Designing a minibinder against a peptidase M15A domain protein

Our target is the Peptidase M15A C-terminal domain-containing protein.

The target sequence: MLITPHFTLDEMTVSQLAAREGFDNAPPLEARANLQLLCGALEQVRALFDAPIIISSGYRSERVNRLIGGASDSQHVQGLAADFTVIEVSPRETVRRISKSAVPFDQLILEFDRWVHLSVTRGTPRRQVLTMRKGSGYLAGLQ

The starting binder: NRREEIERLAKKLVRILNSNPEVDDETLEEVAEIMKALKKMGVNAEKELPFPLYDVASEEQIEKLIRLVQ

This is the structural model for those sequences.
Amino acid sequence: MLITPHFTLDEMTVSQLAAREGFDNAPPLEARANLQLLCGALEQVRALFDAPIIISSGYRSERVNRLIGGASDSQHVQGLAADFTVIEVSPRETVRRISKSAVPFDQLILEFDRWVHLSVTRGTPRRQVLTMRKGSGYLAGLQ
Amino acid sequence: NRREEIERLAKKLVRILNSNPEVDDETLEEVAEIMKALKKMGVNAEKELPFPLYDVASEEQIEKLIRLVQ
């Protein structure tokens, strides 16, 4: 089922951990509505790069989020965040270009130099850019 | 076209890894074939895709996968 032209509900909700533990990772109605807003931003990312976006993690139920050690206030739990890469564009370059664009985001994070975390909000976006590294945690800006 | 096939294969690969509770040998061979096809189109899945393969497969399976894809 498509949320937006290039993003399906399945790819935004699939969880290996949920499958392993024998429960589903189905979003409640509010989170599902938030996925519409998130995928709208992801469509703008796709247009910015003119390239496919590959999602590894979208919506996380509270249970999935706890099991992976995610923050209790994670925007993934609300259906407002996704982890992804852009085909043939490095995660670092992806963050750099999104940060200078009109793409709406609340948080934009280069995680472990391996993927991009983008979140959106219904409120006033922070447009906060961070870098996450093992050991040092979150660092301000694109480091 | 090339971009559409890359997208189809990359999304299939990520879905396989995220949908299976464990990566058995049959699944590993399917993953290897997809990664080889992507490599022929210039996409190194290990470097470009946002999946923590090490979270779903043992070191032995990862080493086997690397050899199969070369």

The structures and binding effects that follow may be plausible, but all are computed and none is measured.

Variant 1. We begin with F51→L, which is probably a tighter binder than the starting design. This loop phenylalanine only grazes the target's R114, and leucine has no steady target contact. The binder also loses hydrogen bonds from N18, E46 and E48, so the contacts do not explain the gain. Perhaps the smaller side chain suits the loop itself. This becomes our baseline.

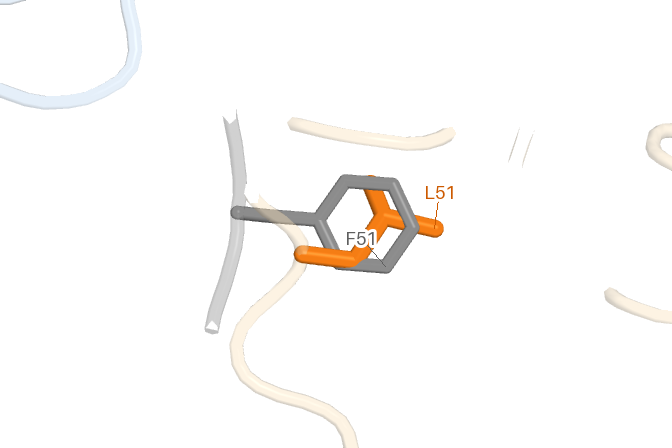
F51→L, with no target residue near enough to draw; the close-ups show the old side chain in gray, the new one in orange and target residues in blue. Here and below, any dashes link polar atoms that lie close in one sampled model; only those that persist from model to model count as bonds in the text.

Variant 2. Following R3→A and E48→R, the complex is predicted to be much less stable. In the binder's first helix, R3 hydrogen-bonds to the backbone of target D50, packs against target A51 and P52, and pairs with target E88. Alanine keeps only a faint touch on that proline. The new loop arginine at 48 gains contacts with target T85 and E88, while binder I6 loses target I87. Stripping R3 is a plausible cause, but we cannot separate the two substitutions, and neither is kept.

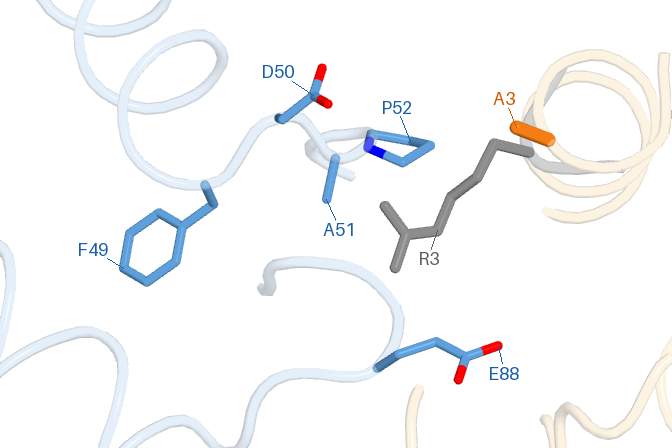
R3→A, beside target D50, A51, P52 and E88.

Variant 3. Introduce P50→K and what you get is a predicted improvement in binding. The loop proline lies against target S56, T85 and W115, and lysine retains the serine and tryptophan contacts. Nearby, binder V43 now meets target I87, and binder E48 gains hydrogen bonds with target T85 and E88. Removing the rigid proline may let the loop settle, while lysine's long carbon chain still offers a surface for packing. We carry it forward.

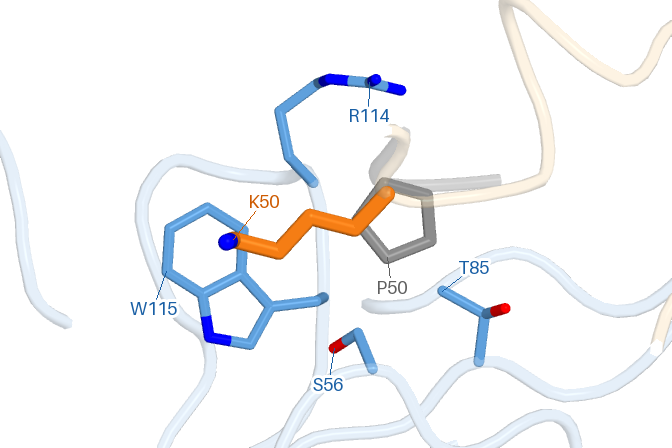
P50→K, with target S56, T85, R114 and W115.

Variant 4. From what the model says, K11→N likely diminishes binding greatly. This first-helix lysine does three jobs on the target: a hydrogen bond to the H6 backbone, a salt bridge with E11, and packing against I54. With asparagine, the binder can no longer be placed reliably. A short, neutral side chain presumably lacks the reach and charge for those jobs. The baseline stands.

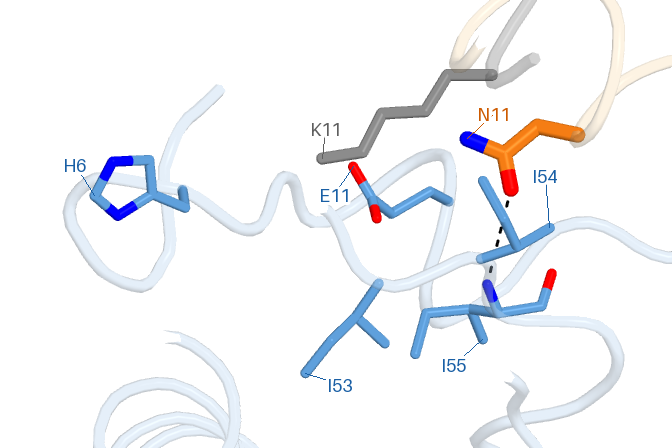
K11→N, near target H6, E11 and I54.

Variant 5. Next is S19→D, probably looser than the baseline. At the end of the first helix, serine brushes target V14 and A19, and aspartate brushes only the latter. The larger changes are next door: binder R15 loses its salt bridge to target D10, and binder N18 and P21 lose backbone hydrogen bonds to target Q16. The added charge may unsettle the helix end. We keep serine.

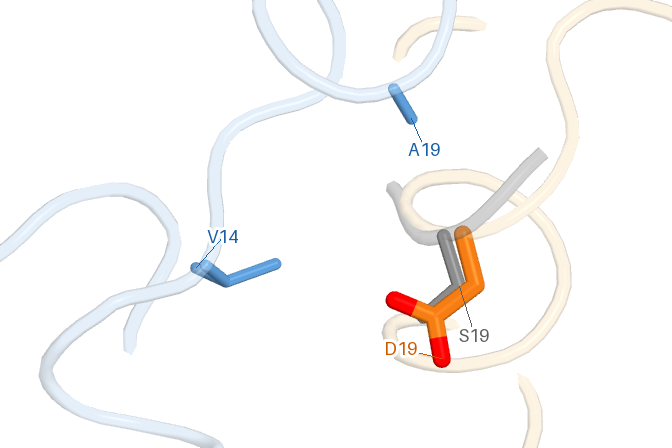
S19→D, with target V14 and A19.

Variant 6. With I6→L and R15→F, the modelled complex is more stable. Both lie in the first helix. Isoleucine packs against target I87, whereas leucine only skims it and target E88. At 15, phenylalanine gives up arginine's salt bridge to target D10, but still rests on that residue and adds target V14, a nonpolar partner suited to its ring. Binder R3 switches its salt bridge from target E88 to D50, and binder E48 loses its bond to target T85. We cannot credit either substitution alone, and both enter the baseline.

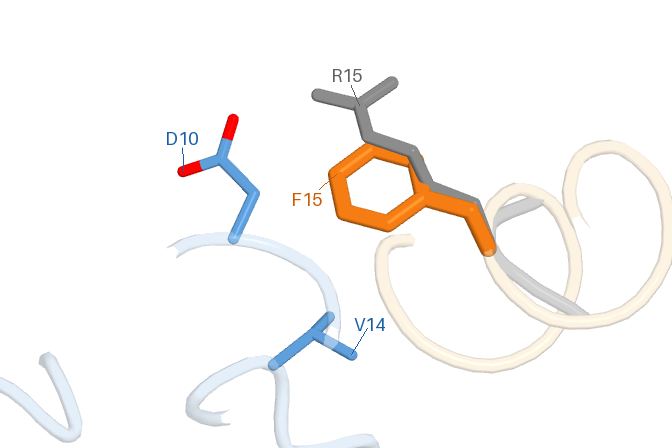
R15→F, alongside target D10 and V14.

Variant 7. Put K11→N into this new baseline and you get a steep decline in predicted binding. Lysine here still links target H6, E11 and I54, and with asparagine the model again finds no trustworthy arrangement. The changes at 6 and 15 apparently cannot compensate, so lysine stays.

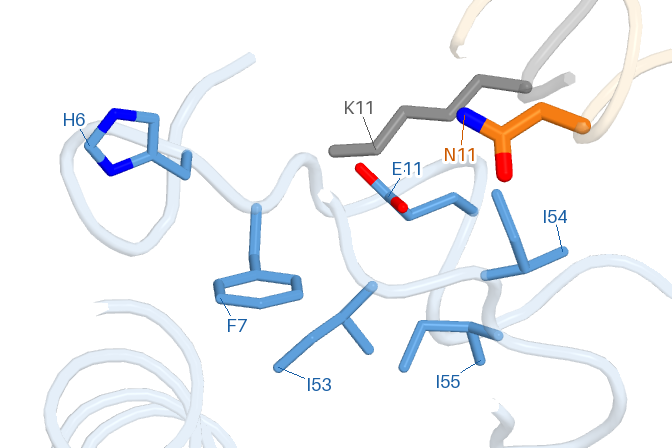
K11→N, with target H6, F7, E11 and I54.

Variant 8. According to the model, L6→G with P52→L likely weakens binding severely. Binder L6 only lightly touches target I87 and E88, while binder P52, in the loop, packs against target Q16. After the substitutions, the binder's position is too uncertain to read contacts from. Glycine may destabilize the helix, and losing proline may loosen the loop; either could be responsible. We keep neither.

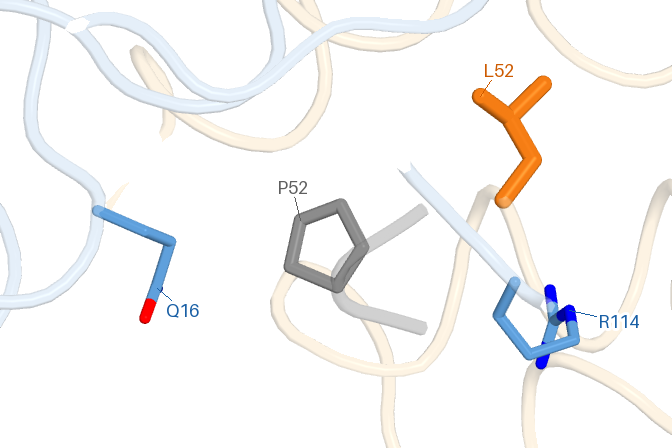
P52→L, with the variant overlaid on the earlier design's pose, near target Q16 and R114.

Variant 9. Now take L17→K, probably far looser than the baseline. This first-helix leucine hardly meets target Q16, and the lysine variant gains a backbone hydrogen bond to it. However, binder P21 loses its own bond to that glutamine, binder K11 comes off target I54, and binder V43 comes off target E88. Such scattered losses suggest that leucine helps hold the binder in shape. It stays.

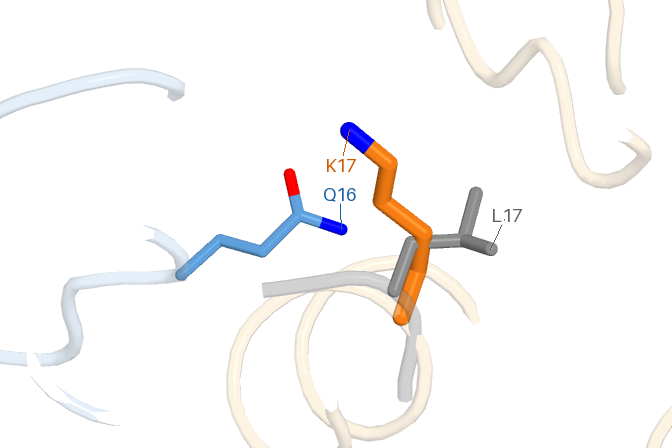
L17→K, next to target Q16.

Variant 10. After E7→D and E48→F, the computed complex is far less stable. In the first helix, aspartate preserves glutamate's salt bridge to target R46 and its packing on target P52. In the loop, phenylalanine replaces faint contacts with packing against target I54 and I87. Yet binder L49 loses target I54, and binder N20 and P21 lose their bonds to target Q16. The ring may displace its neighbor, although the shorter acid could also contribute. Both are dropped.

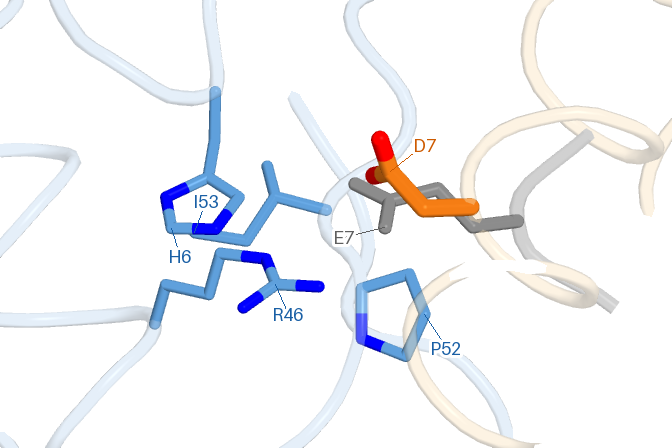
E7→D, with target H6, R46, P52 and I53.

Variant 11. Introduce K11→G and the result is a large predicted decline in binding. The hydrogen bond to target H6 and the salt bridge to target E11 vanish, leaving only a trace of contact with target I54. Glycine is also a poor helix former, but the asparagine results suggest that losing lysine's interactions is costly in itself. The baseline is unchanged.

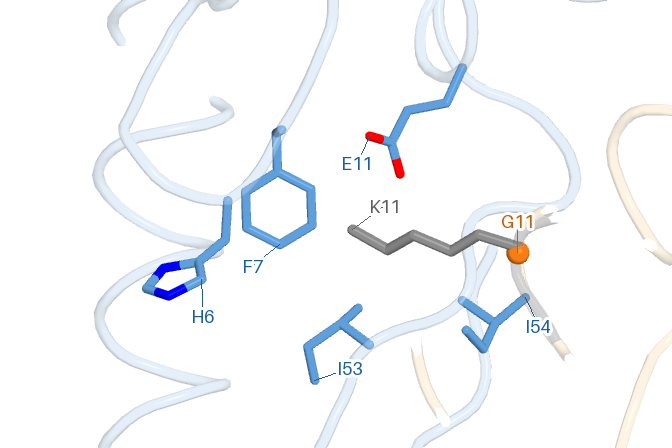
K11→G, near target H6, E11 and I54.

Variant 12. By the model's account, L17→F with P21→D likely reduces binding sharply. Phenylalanine, like leucine, scarcely reaches target Q16. In the loop, aspartate forms a salt bridge with target R20, but gives up proline's packing on target A19 and its backbone bond to target Q16. Binder N20 loses its bond to that glutamine too, though binder N18 and E48 gain hydrogen bonds elsewhere. The new charge pair does not rescue this combination, and we leave it behind.

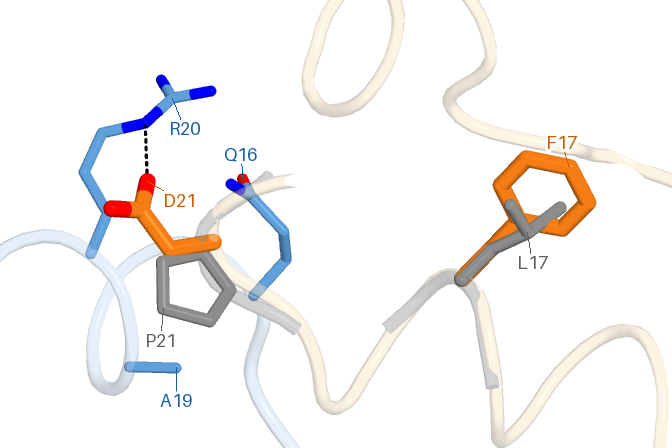
P21→D and L17→F, with target Q16, A19 and R20.

Variant 13. Consider L17→P with V43→A, probably much looser than the baseline. Position 17 remains marginal to the interface, while alanine in the loop loses valine's contact with target E88. The binder shifts on the target: its R3 trades target D50 for E88 as a salt-bridge partner, and its K11 loses the bond to target H6. Proline may distort the helix, but the two effects are entangled. Neither substitution is kept.

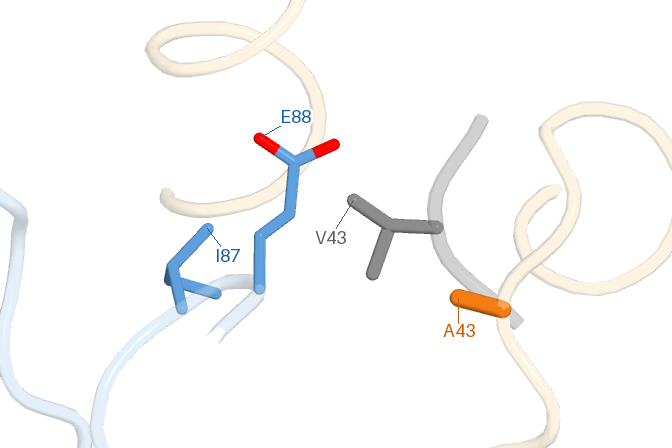
V43→A, beside target I87 and E88.

Variant 14. Following R2→Y, the complex is expected to be less stable. At the start of the first helix, arginine pairs with target E88; uncharged tyrosine finds no lasting partner. Binder R3 also loses its salt bridge and packing with target D50, and binder V43 loses target E88. The positive charge probably helps secure this end, so we retain it.

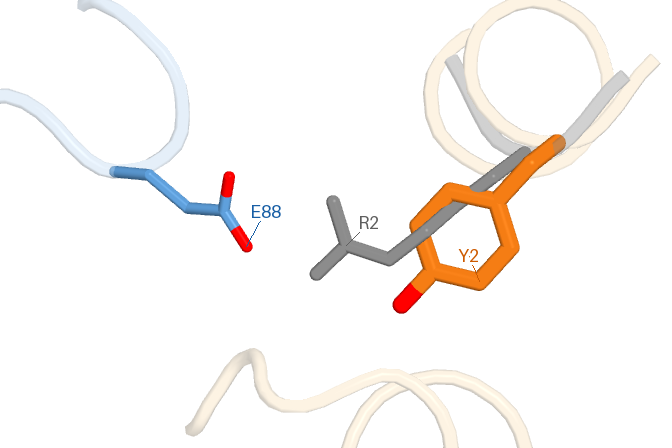
R2→Y, with target E88.

Variant 15. Make the substitution K11→E and you get a major drop in predicted binding. Where lysine engages target H6, E11 and I54, glutamate leaves the model unable to settle on a binding position. It would put a negative charge opposite the target's E11, likely adding repulsion to the lost salt bridge. Lysine remains.

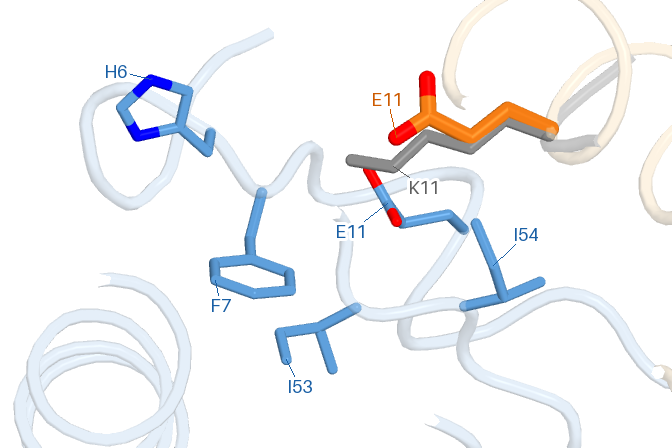
K11→E, with the variant overlaid on the earlier design's pose, near target H6, E11 and I54.

Variant 16. From what the model says, N18→V likely diminishes binding substantially. Near the end of the first helix, asparagine rests against target V14 and makes a backbone-to-backbone hydrogen bond with target Q16. Valine packs against target V14, S15 and Q16, but that bond disappears, along with those from binder N20 and P21. Its branched side chain may disfavor the backbone shape these bonds need. We keep asparagine.

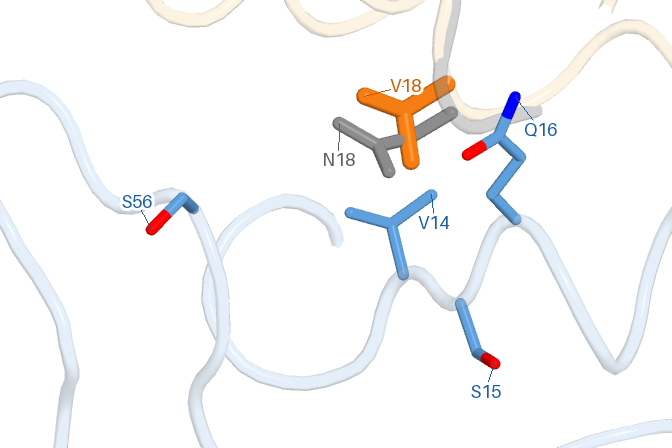
N18→V, with target V14, S15, Q16 and S56.

The best design overall is therefore variant 6, carrying I6→L, R15→F, P50→K and F51→L. It is predicted to bind far better than the start, with a confidently modelled interface.

Its sequence: NRREELERLAKKLVFILNSNPEVDDETLEEVAEIMKALKKMGVNAEKELKLPLYDVASEEQIEKLIRLVQ

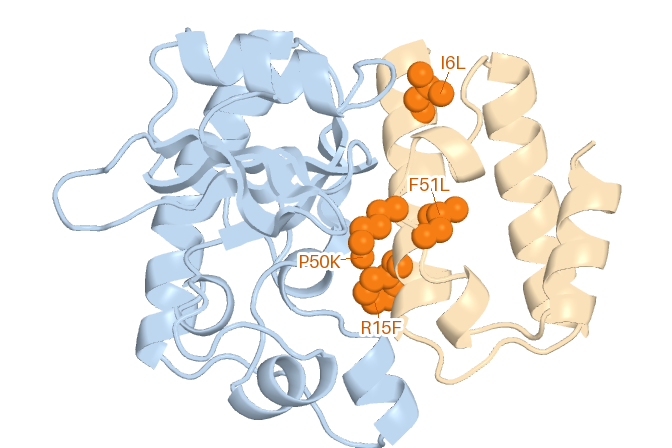
The whole final complex, with the target in pale blue, the binder in pale orange and the side chains that differ from the start as orange spheres.

So what does this target want? Above all, the predictions favor a long, positive side chain at binder position 11, where lysine reaches target H6, E11 and I54. Around it, the best design has arginines at 2 and 3 facing target E88 and D50, and glutamate at 7 facing target R46. Nonpolar binder residues A10, V14 and L49 cover target I54, while binder N18, N20 and P21 hold target Q16 through backbone hydrogen bonds.

The predictions also favor lysine at binder position 50, against target S56 and W115, and leucine at 51. Phenylalanine at 15, over target D10 and V14, is supported only in company with leucine at 6. They disfavor replacing binder K11 with asparagine, glycine or glutamate, removing the charge at 2, putting lysine at 17, and placing valine at 18 or aspartate at 19. Above all, they warn against gaining a local contact at the cost of the backbone bonds to target Q16.